# A minibinder for an Acinetobacter STN domain-containing protein

Our target is an STN domain-containing protein from Acinetobacter.

Target sequence: MKKLACVLLLSLMATNTFAMPEYRTEMQERLKASKKLSFDFESGIAVGRVLGLFENYFGNINIIYDPKVDQDKEITIDTGFNNGLVTFEKVLHRANLQYQVVGPNTIKILPK

Starting binder: MSLEEIKRELRERLERYLKEVEEVAKKDLPRIEIEVLLKAGGEVYPARVVLDVPGDEESRRVAARFIKRAFEAFFEQVVERLERRAREA

In silico complex, binder last:
Amino acid sequence: MKKLACVLLLSLMATNTFAMPEYRTEMQERLKASKKLSFDFESGIAVGRVLGLFENYFGNINIIYDPKVDQDKEITIDTGFNNGLVTFEKVLHRANLQYQVVGPNTIKILPK
Amino acid sequence: MSLEEIKRELRERLERYLKEVEEVAKKDLPRIEIEVLLKAGGEVYPARVVLDVPGDEESRRVAARFIKRAFEAFFEQVVERLERRAREA
Repeated sequence: MKKLACVLLLSLMATNTFAMPEYRTEMQERLKASKKLSFDFESGIAVGRVLGLFENYFGNINIIYDPKVDQDKEITIDTGFNNGLVTFEKVLHRANLQYQVVGPNTIKILPK
Repeated sequence: MSLEEIKRELRERLERYLKEVEEVAKKDLPRIEIEVLLKAGGEVYPARVVLDVPGDEESRRVAARFIKRAFEAFFEQVVERLERRAREA
């Protein structure tokens, strides 16, 4: 009984040590590695529509929203021709939003 | 021109643009650049999407799908704006 309990504790400690990667850094590198793209919507577009396009571009990224975020807020945007990280951060900056990486494939959008 | 006629015309234009994206995607181009000037309700709505494309067929299909979704979102935004103006009049 004591030997089994010790093994379980070591497994949990080892799992915690390796299972807690820095999701934000990994997500940022993934977005930075993308091919370049640009969006230019001079007449305005809802921020939720732009972020939905971003989600579709990567295919395996889920974007979720804090309830306080107004997804229907219209922004004018010209991102220039940049990698996915720069493009993503420009969209958020224009909308006065920020983000947290809350899982290996999940980004949560927050108000500033 | 009535709001329903404008919406029908925009949907037909969208369908034509989506077919054009498919034709451009068949070409072996390292970069796809598409600009649309949409005239509706007395105003002009420009949109431009540029994307680097690797030279393989799968990458061209992915790029085409993305560009089509980008223009679908753009047309939906214009339609929503026109509907909102009609409600406020």

Every structure and outcome here is a computational prediction, and none has been tested by experiment.

## The binder's second strand and second helix

We begin with aspartate 52 to glutamate, on the binder's second strand. The aspartate hydrogen-bonds to target Lys36, backbone to backbone, and rests against target Phe81. Introduced into this binder, the mutation is a predicted improvement, and the design becomes our incumbent, the best so far.

The glutamate keeps the backbone pairing and leaves Phe81. It now lies along target Lys35 and Lys36, adding a hydrogen bond to the Lys36 backbone. A longer acidic side chain probably suits this positively charged loop.

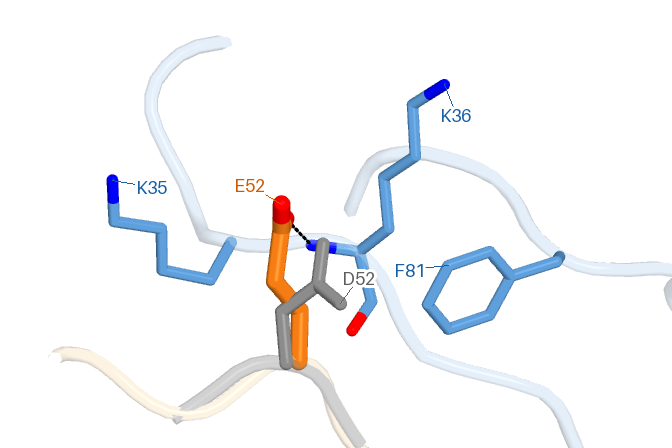
Aspartate 52 to glutamate beside target Lys35, Lys36 and Phe81, with the old side chain gray, the new one orange and target residues blue. Dashes in these pictures mark polar contacts in a single prediction; only those that persist from model to model count as bonds in the text.

Next is arginine 81 to leucine, on the second helix. The arginine hydrogen-bonds to the backbone of target Ser43 and Gly44 and forms a salt bridge with target Glu74. With this mutation, the target is expected to find the binder a looser partner.

Leucine only grazes Glu74, and binder Tyr45 loses its contact with Ser43. The likely cost is the polar bonding, which a hydrocarbon side chain cannot supply.

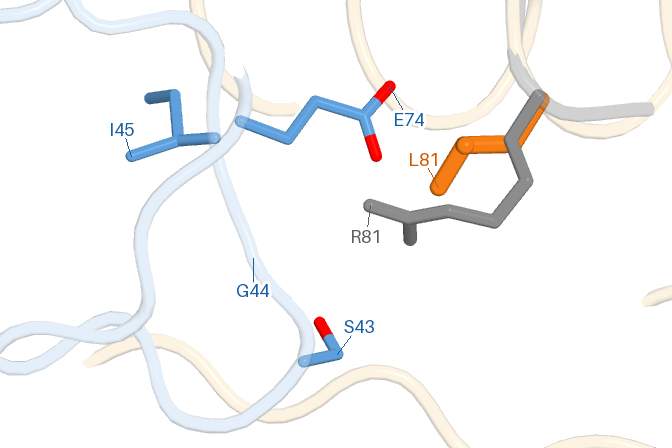
Arginine 81 to leucine near target Ser43, Gly44 and Glu74.

Now we make two mutations on the second strand, tyrosine 45 to leucine and valine 49 to leucine. The tyrosine rests on target Ser43, while the valine brushes target Ser38, Phe39 and Phe41. This design is predicted to come out far behind the incumbent.

Leu45 still meets Ser43 and Leu49 settles against Phe39, though binder Glu52 slips off Lys35. These contacts hardly explain so large a drop. Tyrosine and valine both favor strands more than leucine does, which may matter, but we cannot separate the mutations.

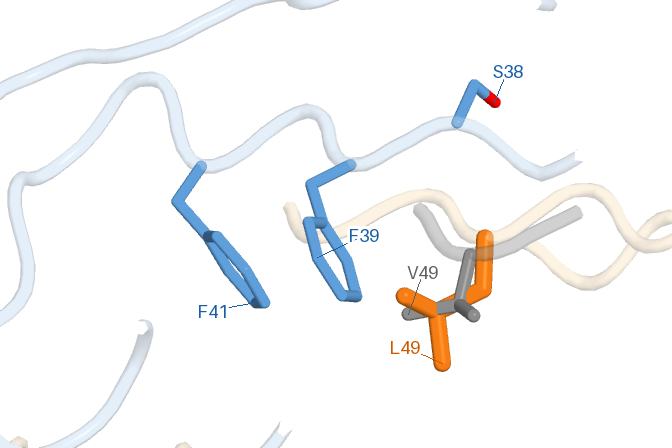
Valine 49 to leucine beside target Ser38, Phe39 and Phe41.

Back on the helix, we try glutamate 76 to alanine, where the glutamate has a salt bridge with target Arg49. The modelled effect on binding is neutral, so we keep the glutamate.

Alanine scarcely reaches Arg49. That salt bridge seems dispensable, perhaps because binder Glu80 also pairs with the same arginine.

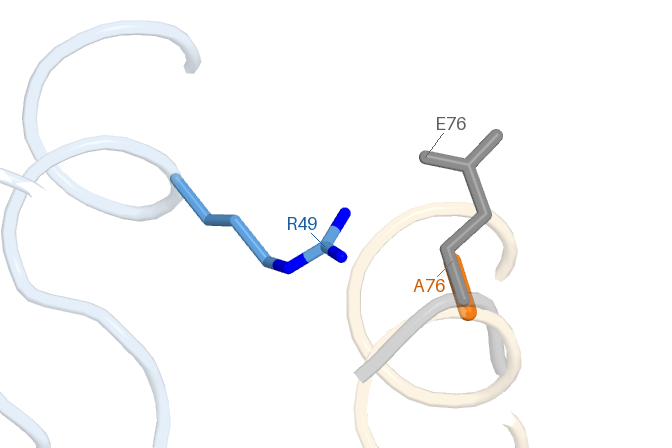
Glutamate 76 to alanine next to target Arg49.

## Facing target residues 35 to 41

We return to the strand with glutamate 52 to arginine. The glutamate, remember, lies along target Lys35 and Lys36 and bonds to the Lys36 backbone. The target should find this variant a much looser partner, according to the prediction.

At position 52 only the backbone pairing survives, although binder Val50 gains contact with target Ser38. We have put a positive charge beside two lysines, so repulsion plausibly compounds the lost contacts.

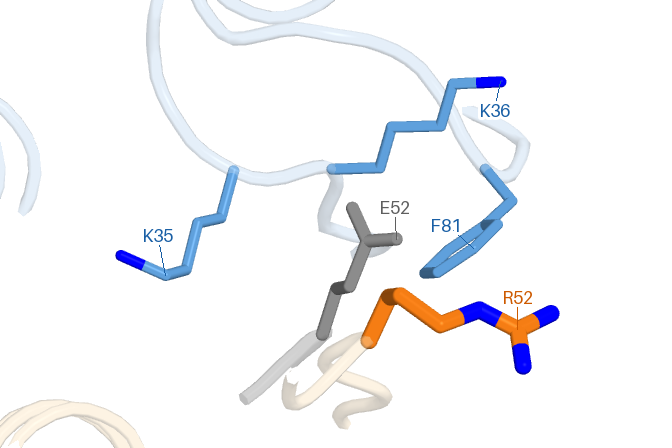
Glutamate 52 to arginine near target Lys35, Lys36 and Phe81.

The next trial combines leucine 51 to phenylalanine, on the strand, with phenylalanine 74 to asparagine, on the second helix. The leucine sits against target Leu37 and Tyr57, and the phenylalanine against target Phe41. We expect this pair to finish behind the incumbent.

Both new residues keep the same partners, so the contacts alone give no explanation. A ring may crowd position 51, or a polar amide may be a poor cover for Phe41, or both.

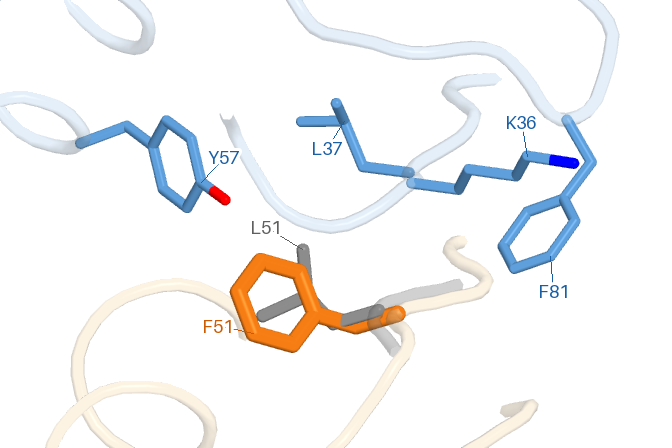
Leucine 51 to phenylalanine beside target Leu37 and Tyr57.

Consider arginine 48 to tryptophan. The arginine's backbone pairs with that of target Asp40, partway along the strand. This mutation is a large setback for predicted binding.

The binder can no longer be placed on the target with confidence, so we have no new contacts to trust. Tryptophan could in principle make the same backbone bond, which points to the side chain: perhaps its rigid bulk, or the loss of a positive charge near Asp40.

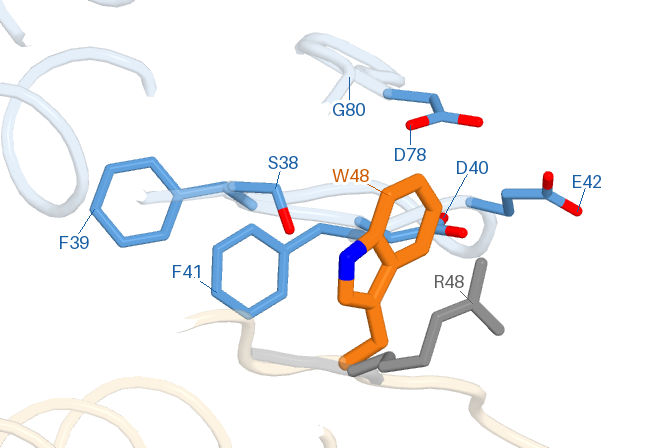
Arginine 48 to tryptophan, laid onto the earlier design's pose, near target Ser38, Asp40 and Glu42.

## Around binder positions 77 and 50

On the second helix, we change glutamine 77 to methionine. The glutamine nestles against target Ile45 and Arg49, and hydrogen-bonds to Arg49, Glu74 and the backbone of Ala46. The computed result is a far looser partner for the target.

Methionine is left resting on target Gly44, and binder Glu52 loses touch with Lys35. The two side chains are similar in size, so the likely problem is the missing amide, which can both donate and accept hydrogen bonds.

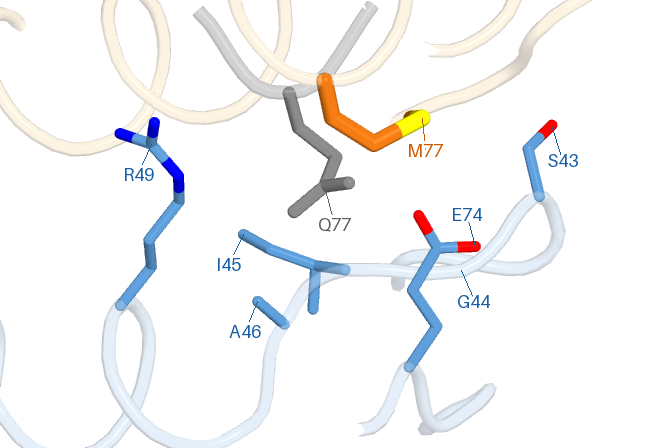
Glutamine 77 to methionine among target Gly44, Ile45, Ala46, Arg49 and Glu74.

Now take glutamine 77 to aspartate together with phenylalanine 66 to tyrosine, on the same helix. The glutamine has the bonds we just saw, and the phenylalanine sits among target Leu37, Phe39, Leu53 and Tyr57. This combination is forecast to fall well behind the incumbent.

No reliable arrangement of the complex emerges. Aspartate would bring a negative charge toward Glu74, and tyrosine would push a hydroxyl into a hydrophobic patch. Either could be responsible.

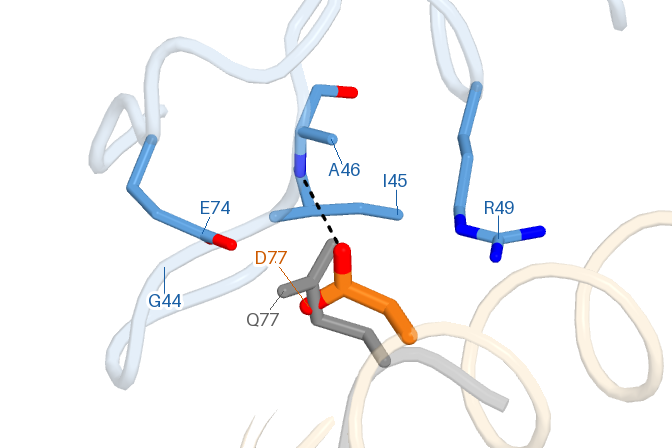
Glutamine 77 to aspartate near target Ile45, Ala46, Arg49 and Glu74.

On the strand, we try valine 50 to serine. The valine pairs its backbone with target Ser38 and leans on target Phe81. The mutation is a large improvement in predicted binding, and we carry it forward alongside Glu52.

Serine gives up the Phe81 contact, keeps the pairing and adds another hydrogen bond to Ser38. A small polar side chain apparently serves better here than a hydrophobic one, probably because it reinforces the link between the strands.

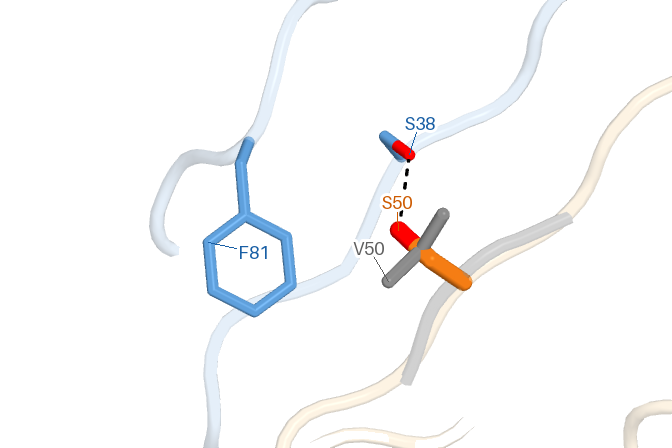
Valine 50 to serine beside target Ser38 and Phe81.

Next come arginine 13 to glutamine and glutamine 77 to asparagine. Arg13, on the first helix, has no lasting contact with the target, whereas Gln77 engages target Ile45, Ala46, Arg49 and Glu74. The target is predicted to find this design a tighter partner, so both mutations join the incumbent.

Gln13 also stays clear of the target. Asn77 gives up the hydrogen bond to Arg49, but still lies against Ile45 and Arg49 and bonds to Glu74 and the Ala46 backbone. The shorter amide may fit more neatly, though we cannot exclude an indirect benefit from position 13.

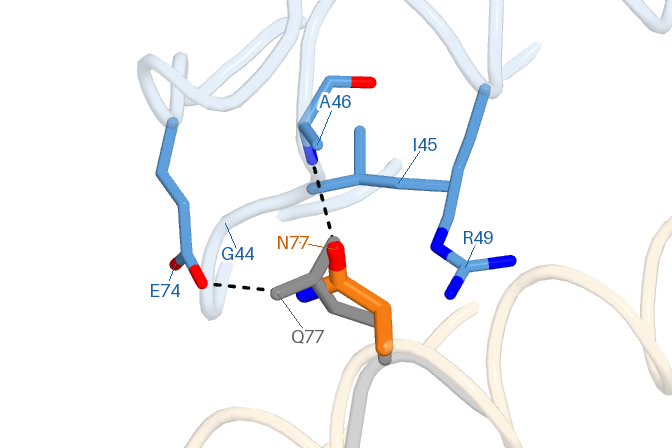
Glutamine 77 to asparagine among target Ile45, Ala46, Arg49 and Glu74.

## Facing target Arg49 and the loops

We revisit the helix with glutamate 76 to tryptophan. In the present incumbent, the glutamate only skims target Arg49. The variant is expected to come out about level, and we do not keep it.

Tryptophan makes just as little contact. There appears to be room for a large ring, but little for it to hold.

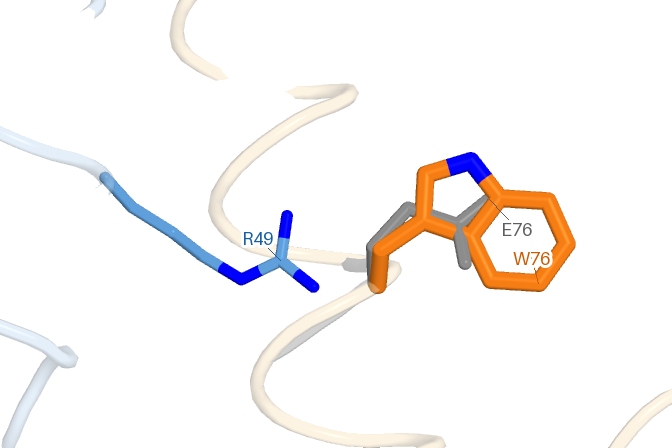
Glutamate 76 to tryptophan next to target Arg49.

Now we pair arginine 31 to serine, on the first strand, with arginine 81 to aspartate. Arg31 rests on target Phe81, and binder Arg81 bonds to target Ser43, Gly44 and Glu74. Together they are a neutral change for modelled binding, and the incumbent stands.

Ser31 hardly touches Phe81, though binder Ser50 now reaches it. Asp81 sits close to the like charge of Glu74, and binder Arg84 loses its salt bridge to that glutamate. The contacts do not explain why this is tolerated when leucine was not. The other mutations may compensate, but Arg81 is evidently not always essential.

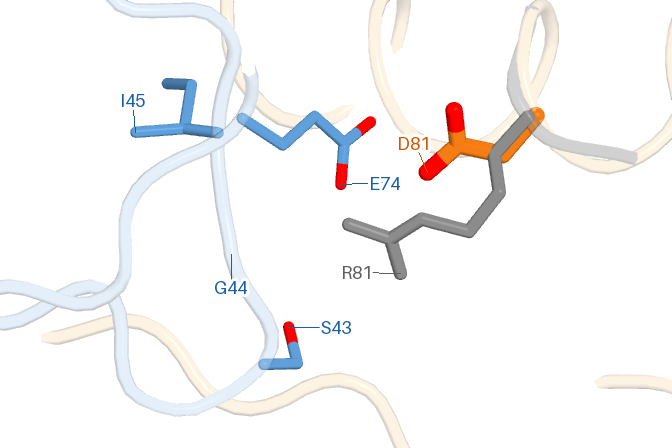
Arginine 81 to aspartate near target Ser43, Gly44 and Glu74.

In the loop after the second strand, we change proline 54 to leucine. The proline lies against target Lys35. The target should find this an essentially unchanged partner in the model, so proline stays.

Leucine makes the same contact, suggesting that either nonpolar side chain can cover the lysine's hydrocarbon stem.

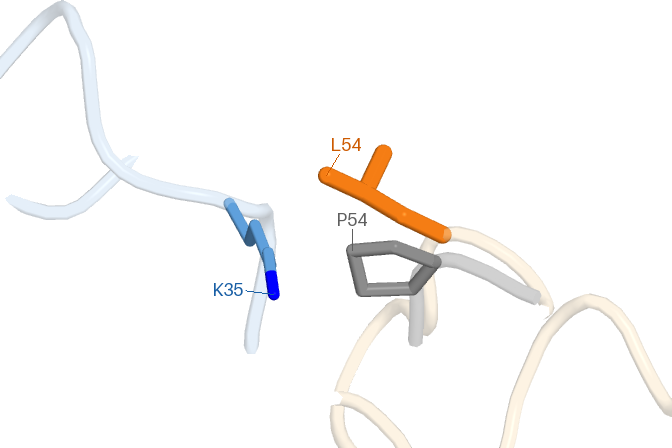
Proline 54 to leucine beside target Lys35.

Here is arginine 31 to tyrosine, where the arginine again starts against target Phe81. The prediction puts it roughly even with the incumbent, which we retain.

The two rings barely meet. As with serine, weakening this contact shows no clear cost, so it probably contributes little.

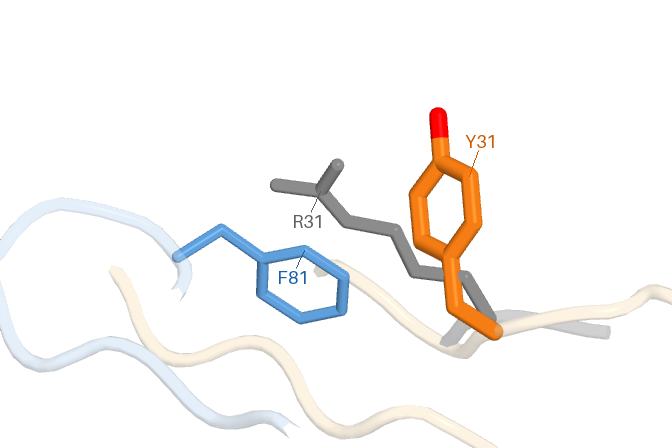
Arginine 31 to tyrosine near target Phe81.

We now alter both ends of the second strand, with proline 46 to isoleucine and glutamate 52 to glycine. The proline rests on target Glu42, and the glutamate on target Lys35 and Lys36. The computed change in binding is neutral, and neither mutation is kept.

Isoleucine, which has the backbone NH that proline lacks, stays against Glu42 and adds backbone hydrogen bonds with Glu42 and Ser43. Binder Phe74 also reaches Ser43. Glycine keeps only the pairing with Lys36. A gain at one end may offset a loss at the other, but neither mutation is tested alone.

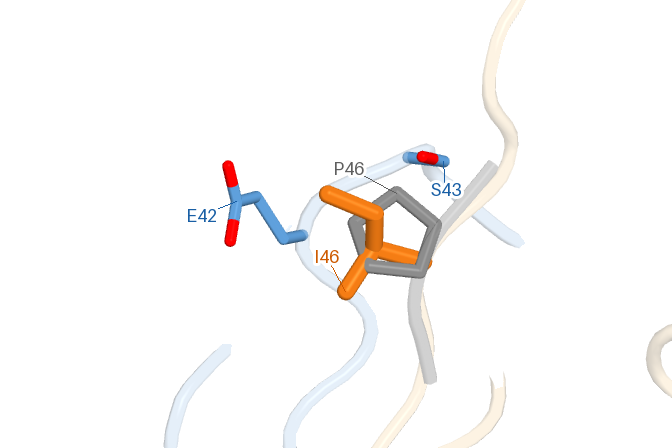
Proline 46 to isoleucine beside target Glu42 and Ser43.

On the helix, we try glutamate 76 to asparagine, starting from the same faint contact with target Arg49. The target is expected to find the binder an unchanged partner, and the incumbent remains.

Asparagine, too, only brushes Arg49. With alanine and tryptophan giving the same answer, this position seems largely indifferent to size and charge.

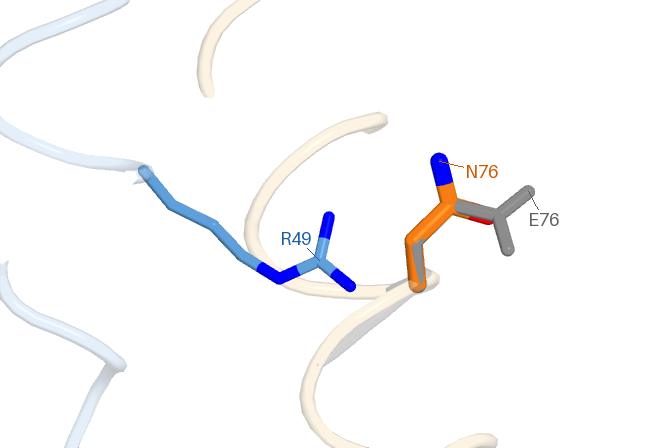
Glutamate 76 to asparagine next to target Arg49.

## The interface as a whole

Our best design carries arginine 13 to glutamine, valine 50 to serine, aspartate 52 to glutamate and glutamine 77 to asparagine. It is predicted to bind far better than the starting binder, with a confidently modelled interface.

Final binder: MSLEEIKRELREQLERYLKEVEEVAKKDLPRIEIEVLLKAGGEVYPARVSLEVPGDEESRRVAARFIKRAFEAFFENVVERLERRAREA

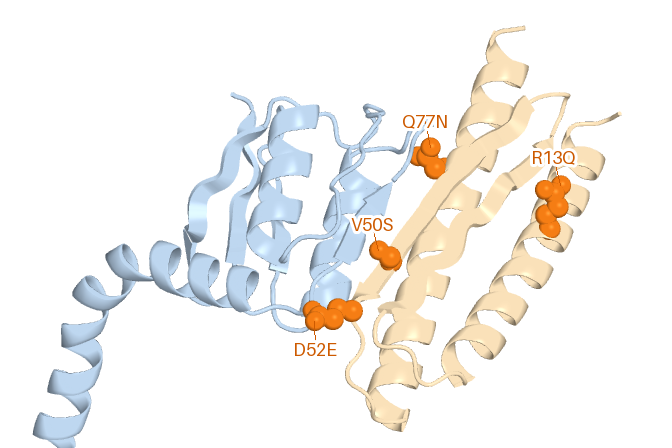
The final complex, with the target pale blue, the binder pale orange and the side chains that differ from the start as orange spheres.

So what does this target want? The predictions favor a binder strand paired with target Lys36, Ser38 and Asp40. Along it, they prefer glutamate at 52 beside the lysines, a small hydrogen-bonding serine at 50, and arginine at 48, which in the final design forms a salt bridge with Asp40.

Next to that strand, the favored design covers target Leu37, Phe39, Phe41, Leu53 and Tyr57 with hydrophobic residues: binder Ala47, Val49, Leu51, Phe66, Ala70, Ala73 and Phe74. Our evidence there is less direct, since the positions we changed were all changed in pairs.

On the helix, the predictions favor a neutral amide at 77, bonding to target Glu74 and the Ala46 backbone. Binder Glu80, Arg81 and Arg84 surround it with complementary charges, though the arginines' salt bridges appear less critical. Positions 31, 54 and 76 tolerate the substitutions we tried.

The predictions argue against a positive charge at 52, tryptophan at 48, and hydrophobic replacements such as methionine at 77 or leucine at 81. They also disfavor three combinations: leucines at 45 and 49, Phe51 with Asn74, and Tyr66 with Asp77.